Designing an antibody against a HicB-like antitoxin

An aspartate near the end of a target helix meets both chains of the starting antibody, through its side chain and its backbone. It belongs to a HicB-like antitoxin domain-containing protein from an unclassified Alkalinema.

Target: MHNPYTMVIQWSALEQNYAVFFPEFEGIVHQPCATGRTFAEAAQRGQQALHILIEHLEDGGLPLPAPKTHPHPRQVA

Starting antibody Fv: VH: EVQLVESGGGLIQPGGSLRLSCAASGLTSNKFAMSWVRQAPGKGLEWVSVIRRKGKTGYADSVKGRFTISRDNSKNTLYLQMNSLRAEDTAVYYCARFYLMITSWGQGTLVTVSS VL: DIQMTQSPSSLSASVGDRVTITCQASQDIFYNLNWYQQKPGKAPKLLIYDADNLQTGVPSRFSGSGSGTDFTFTISSLQPEDIATYYCQQSYIYPRTFGQGTRLEIK

Co-folded model of the target and the binder:
């Protein structure tokens, strides 16, 4: 199903690619978790990497991090 | 302290069967994926099989259809049923878990398949 | 299956030398690469996980780097107790394949 984790895609000038990060997994696994030559490729590879990351944590008996909770959107007055 | 102790190795003729056991202590083995890894004399490491936390199993192509991994949660013990053994199955067999920084290995049990 | 090719198969170096071992995967495994040390008659010992993370209790002279298909393991200053065979292992998909090993000798 859906994995309600945050994906961040950021251009790396040094590597000349898009790097994928999952903030909820910081300090748990290697980051970046994936890269891509285009934004779309990075997003696709990021989803694949997340699926595998979750399987690795479960296989190792490690707890999955809690997804970030977002407050209700507010309009700026 | 986590300990994994393999047993059940020995000498067997080609076509025979053996069941290896891995008794675990210091962990609850059904909360982790557990694997068998083998090493033929003088050779490198070869991953053989896994039983995942949720019960799904996997096998190396070289043993698929002949070997069956299982576990008995009441005994905290992992098993490898080896059927239709071949000379190339001769190896030290380790039970292990190795996912990210989590690593535990037994000392191994020797299986020799020879006429 | 993902093939893992280590180089060299064996090497000999002096105490204090910088030692480098490489590992190439047959397809992209991202950062899912472990390095193990195995001494004769012993089970393998994890040194590096996820390409570049040093396992707790492992001396800082050991390090790893790389991603994708090309990975490097380094001992910055070889010590006598580092005599062993070293294996890379991909942890991306099953089967969790190993490299063929690199035998390291001193002298």
């Amino acid at each position: 199903m859906h994995n309600p984790y945050t994906m961040v895609i950021q251009w790396s000038a040094l590597e000349q690619n898009y790097a994928v990060f999952f903030p909820e997994f910081e300090g748990i696994v290697h980051q970046p978790c994936a890269t891509g030559r285009t934004f779309a490729e990075a997003a696709q590879r990021g989803q694949q990497a997340l699926h595998i990351l979750i399987e690795h944590l479960e296989d190792g008996g490690l707890p999955l991090p809690a997804p970030k909770t977002h407050p209700h959107p507010r309009q700026v007055a | 302290e986590v300990q994994l102790v393999e047993s059940g190795g020995g000498l067997i003729q080609p076509g025979g069967s053996l069941r290896l056991s891995c008794a675990a202590s210091g962990l609850t083995s059904n909360k982790f994926a557990m694997s068998w890894v083998r090493q033929a004399p003088g050779k490198g490491l070869e991953w053989v099989s896994v039983i995942r936390r949720k019960g799904k199993t996997g096998y190396a192509d070289s043993v698929k259809g002949r070997f069956t991994i299982s576990r008995d949660n009441s005994k905290n013990t992992l098993y490898l049923q080896m059927n239709s053994l071949r000379a190339e199955d001769t190896a030290v067999y380790y039970c292990a878990r190795f996912y990210l920084m989590i690593t535990s290995w037994g000392q191994g049990t020797l299986v020799t398949v020879s006429s | 299956d993902i093939q893992m090719t280590q180089s060299p198969s064996s090497l000999s170096a002096s105490v204090g030398d910088r030692v480098t071992i490489t590992c190439q995967a047959s397809q992209d495994i991202f950062y899912n690469l472990n390095w193990y040390q195995q001494k004769p008659g012993k089970a393998p010992k994890l040194l590096i996980y996820d390409a570049d993370n040093l396992q707790t209790g492992v001396p800082s002279r050991f390090s790893g780097s790389g991603s994708g298909t090309d990975f490097t393991f380094t001992i910055s200053s070889l010590q006598p107790e580092d005599i062993a065979t070293y294996y890379c292992q991909q942890s991306y998909i099953y089967p969790r394949t190993f490299g063929q090993g690199t035998r390291l000798e001193i002298k």

That aspartate is target D59. Antibody residues are marked heavy or light, numbered sequentially along each chain. All structures and binding outcomes here are computed, not measured. Each candidate is compared with the parent sequence, the best design so far.

1. What do heavy F32Y, heavy R53I and light S91T do together? Prediction: they are neutral. Heavy Y32 lies against target G60 and G61 as phenylalanine did, and heavy 53 stays peripheral. Light 91 keeps its hydrogen bond to target H56, made through the backbone that serine and threonine share.

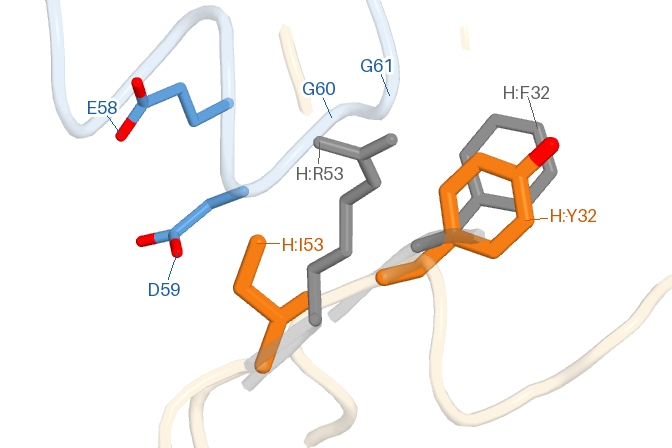
Heavy F32Y and R53I near target E58 to G61, with old side chains gray, new ones orange and target residues blue. Throughout, dashed lines are the polar contacts of just the one model drawn; the discussion ignores those that don't recur across predictions.

2. How does a candidate with light D28E, Y31R and N53D fare? Prediction: it is a poorer binder. In the parent, light D28 forms a salt bridge with target R45, light Y31 rests on target H30, P32 and C33, and light N53 grazes H30. The candidate has no reliable pose, and no single mutation can be blamed.

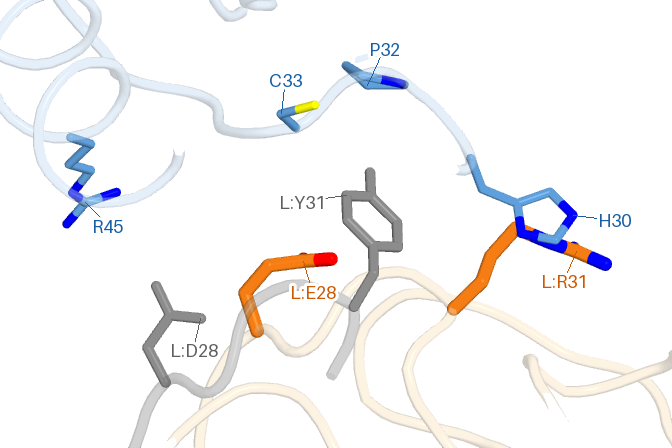
Light Y31R and D28E with target H30, P32, C33 and R45.

3. What about heavy F32Y with light Y31W and D50S? Prediction: they are tolerated, without gain. Heavy Y32 keeps target G60, and light W31 covers target H30, Q31 and P32. Light S50 gives up the aspartate's hydrogen bond to the H30 backbone, which seems dispensable in this combination.

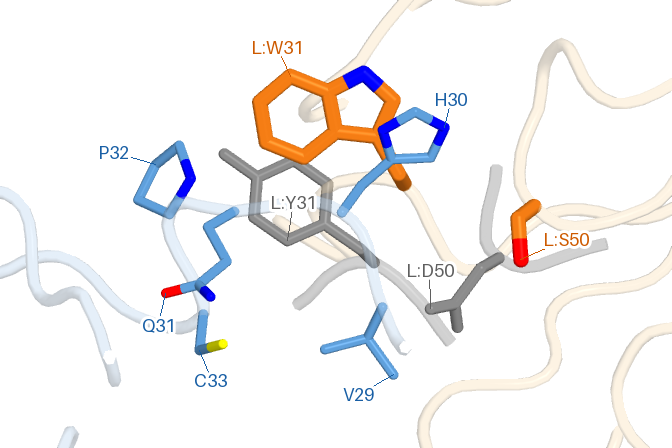
Light Y31W and D50S beside target V29 to C33.

4. What does light Y31N, in CDR-L1, do alone? Prediction: it is deleterious. Asparagine probably cannot replace the ring's broad contact with target H30, P32 and C33, though no dependable pose emerges to show this.

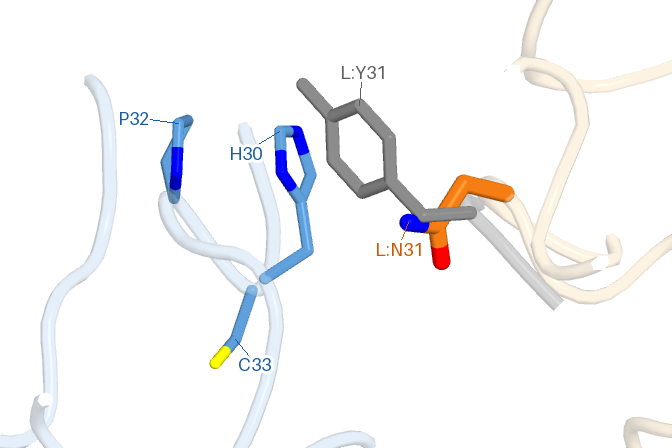
Light Y31N with target H30, P32 and C33.

5. Does light D52N, in CDR-L2, matter? Prediction: it is neutral. The hydrogen bond to target H30 fades, while heavy L100 gains contact with target V29. Neither that bond nor the charge appears essential.

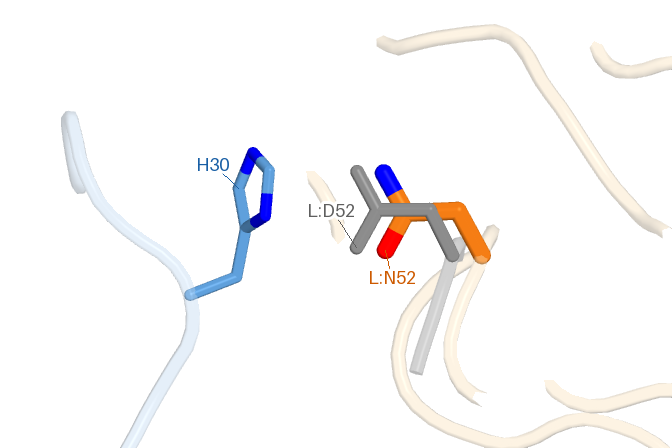
Light D52N beside target H30.

6. What follows from light Y92F, in CDR-L3? Prediction: the candidate comes out level. Both rings lean on target I52, suggesting that hydrophobic contact matters more here than the hydroxyl.

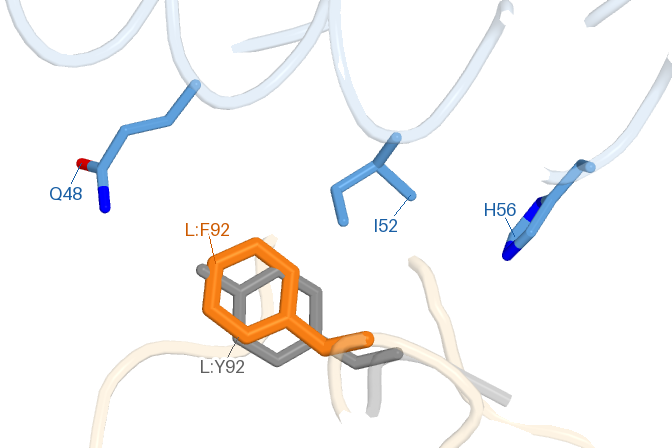
Light Y92F with target Q48, I52 and H56.

7. How does heavy K54R, in CDR-H2, compare? Prediction: it is tolerated, with no advantage. Arginine keeps the charge but loses lysine's salt bridge to target E58, so that pairing probably contributes little.

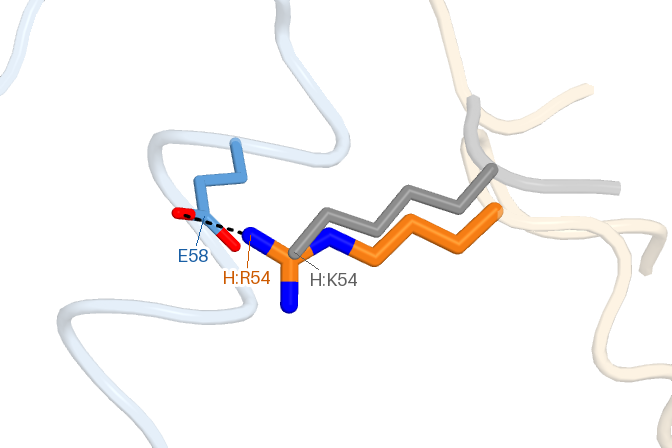
Heavy K54R near target E58.

8. What of light D28M, N32H and R96H together? Prediction: they are neutral. Light H32 settles against target H56, which asparagine only brushed, while light 28 loses its salt bridge to target R45 and light 96 loses its faint contacts. Gains and losses may cancel.

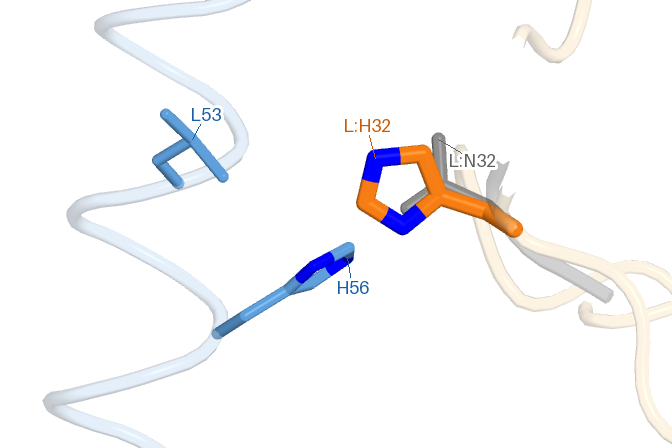
Light N32H with target L53 and H56.

9. What happens with heavy L100E, in CDR-H3? Prediction: it is tolerated, without benefit. Leucine only skims target V29, L57 and L62, and glutamate makes no lasting contact, so there may be little to lose. The light D28 salt bridge to target R45 also disappears.

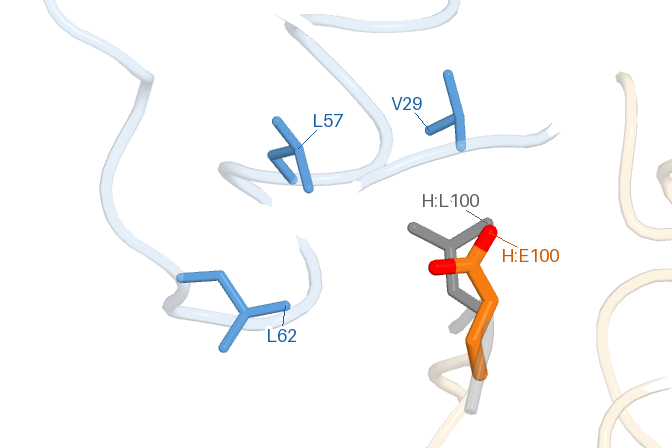
Heavy L100E near target V29, L57 and L62.

10. And heavy A33G, in CDR-H1? Prediction: it is beneficial, and becomes the parent sequence. Glycine gives up alanine's packing on target D59 but keeps the backbone-to-backbone hydrogen bond. Heavy R53 now packs against D59 and bonds to it through its own backbone, so removing the methyl may let the heavy loops settle closer. Light D28 and F30 lose hold of target R45.

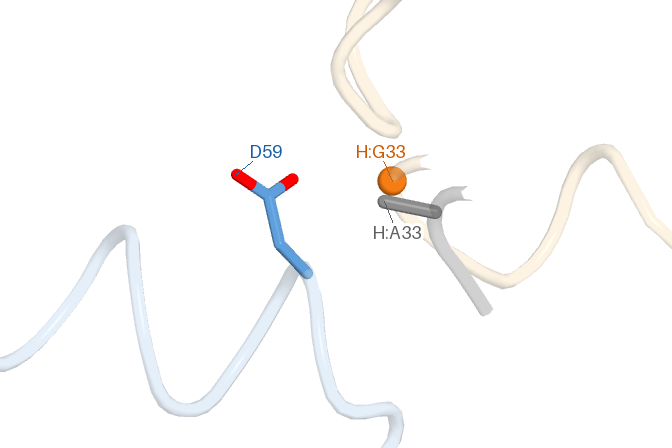
Heavy A33G beside target D59.

11. How does light Y31L do on this parent? Prediction: it is severely damaging. Tyrosine here lies on target H30 and Q31, and with leucine no trustworthy pose remains. Hydrophobicity alone seems insufficient for this partly polar loop.

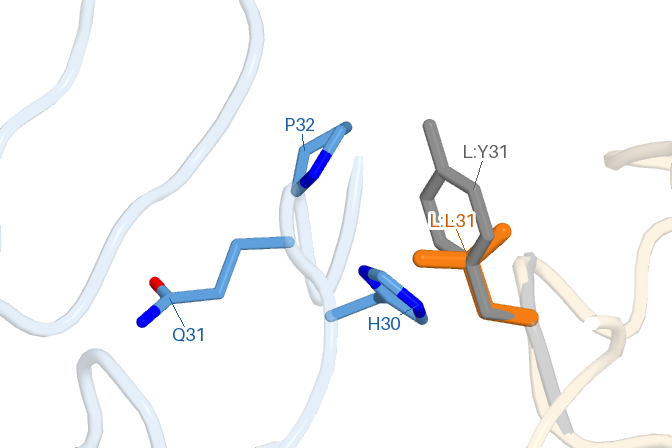
Light Y31L, laid onto the parent's pose, with target H30, Q31 and P32.

12. What about light F30L, next door? Prediction: it comes out ahead, and is carried forward. Phenylalanine lay on target C33, A34 and T35, whereas leucine sits against helical R45, Q48 and A49 in a shifted pose. Heavy Y99 and L100 gain target H56, and heavy L100 trades target L62 for L57. The smaller side chain may let the antibody sit better along the helix.

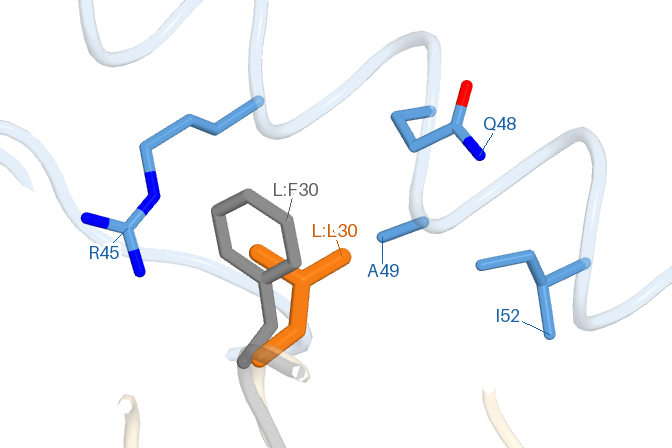
Light F30L with target R45, Q48, A49 and I52, the old binder laid onto the new pose.

13. What does heavy I102R, in CDR-H3, bring? Prediction: a far poorer binder. Isoleucine packs against target L62, and the arginine candidate finds no convincing pose. A long, charged side chain probably suits that hydrophobic contact badly.

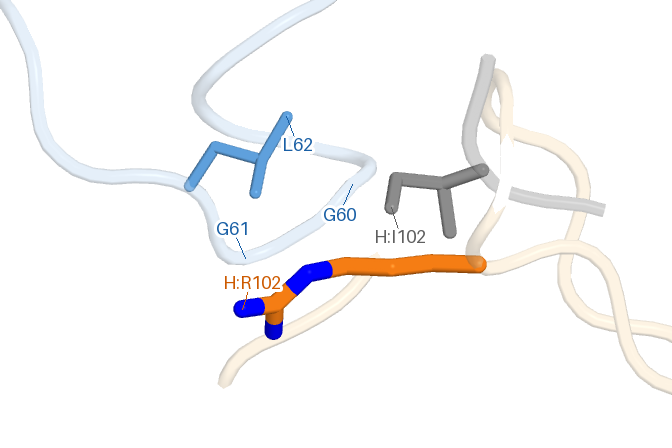
Heavy I102R with target G60, G61 and L62.

14. How does light N53Y, in CDR-L2, fare? Prediction: it comes out behind. Both residues touch target V29 and H30, but the hydrogen bond moves from the backbone of H30 to that of V29. Light D52 also loses its backbone bond to H30. The ring may disturb the fit, though light D50 gains a bond and the contacts leave the cause uncertain.

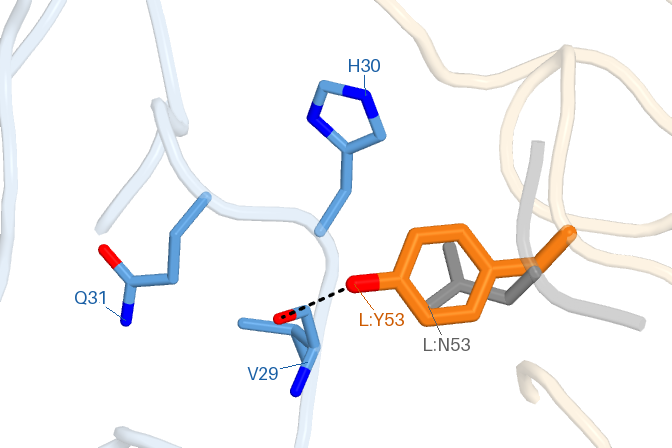
Light N53Y with target V29, H30 and Q31.

15. What if light N53Y comes with heavy F32N and light Y94F? Prediction: the set is strongly deleterious. Light Y53 again bonds to the target V29 backbone, heavy N32 loosens the contact with target G60, and light F94 loses a faint touch on target D59. Light N53Y probably contributes, but the further decline cannot be assigned to one mutation.

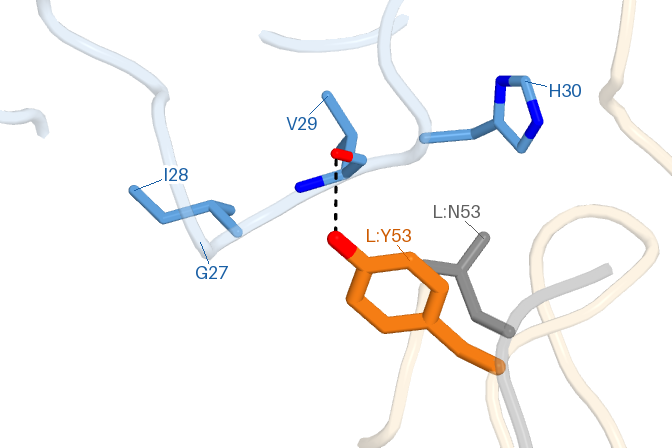
Light N53Y beside target G27 to H30.

16. What if heavy F32N comes with light Y31K and N32F? Prediction: the set is advantageous, and becomes the parent sequence. Light F32 spreads over target A49, I52, L53 and H56, a largely hydrophobic helix face that asparagine hardly reached. Light K31 exchanges tyrosine's packing on target C33 and A34 for a hydrogen bond to the P32 backbone, so a ring is not obligatory there. Heavy N32 only grazes target D59 to G61. The new helix packing is a plausible cause, but no candidate isolates it.

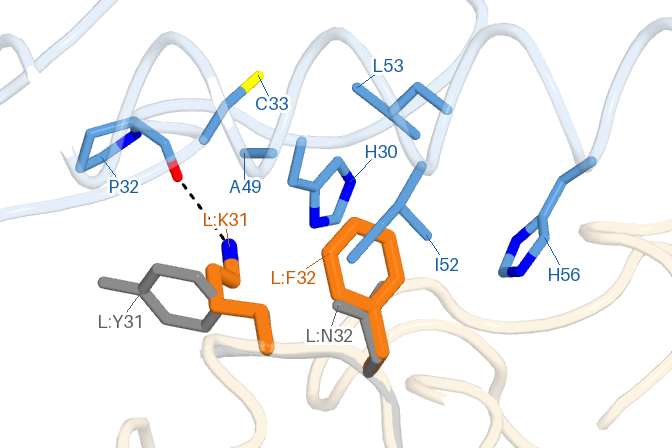
Light Y31K and N32F with target H30, P32, C33, A49, I52, L53 and H56.

17. What do heavy R97F, light D52S and light S91T do? Prediction: they are neutral, so the parent stays. Heavy 97 loses a marginal contact with target G60, and light T91 keeps the backbone bond to target H56. Light S52 lets go of target H30, but light Y49 gains a hydrogen bond there, perhaps compensating.

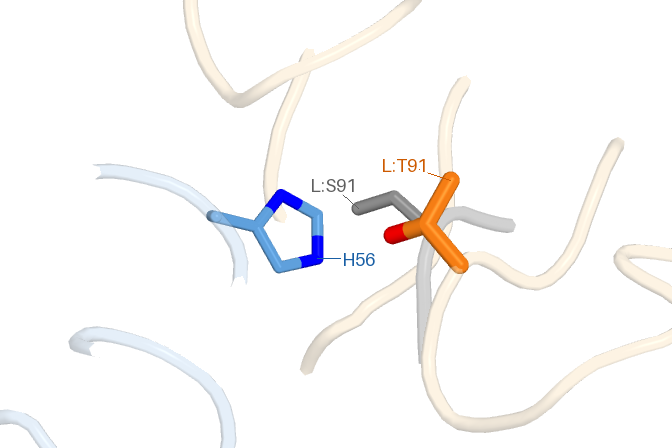
Light S91T beside target H56.

The best design is candidate 16, carrying heavy F32N and A33G with light F30L, Y31K and N32F. It is a far better predicted binder than the start, with a confidently modelled interface.

Final sequence: VH: EVQLVESGGGLIQPGGSLRLSCAASGLTSNKNGMSWVRQAPGKGLEWVSVIRRKGKTGYADSVKGRFTISRDNSKNTLYLQMNSLRAEDTAVYYCARFYLMITSWGQGTLVTVSS VL: DIQMTQSPSSLSASVGDRVTITCQASQDILKFLNWYQQKPGKAPKLLIYDADNLQTGVPSRFSGSGSGTDFTFTISSLQPEDIATYYCQQSYIYPRTFGQGTRLEIK

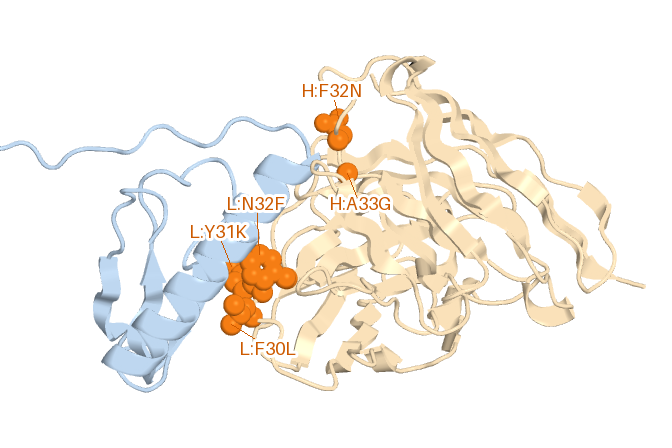
The final complex, with the target pale blue, the binder pale orange and side chains that differ from the start as orange spheres.

So what does this target want? At target D59, the predictions favor glycine at heavy 33, backbone bonds from heavy 33 and 53, and heavy R52 forming salt bridges with both D59 and E55. Along the helices they favor hydrophobic cover: leucine at light 30 on target R45, Q48 and A49, a ring at light 92 on I52, and probably phenylalanine at light 32 across A49 to H56. Target H56 also takes hydrogen bonds from light R96 and the backbone of light 91, and packs against heavy Y99 and L100. Target L62 is best met by a hydrophobic residue such as heavy I102.

Around target H30 to P32, the predictions favor asparagine at light 53, and at light 31 an aromatic ring or, alongside light F32 and heavy N32, lysine. They argue against asparagine or leucine at light 31, tyrosine at light 53 and arginine at heavy 102. The outlying salt bridges to target R45 and E58 appear optional.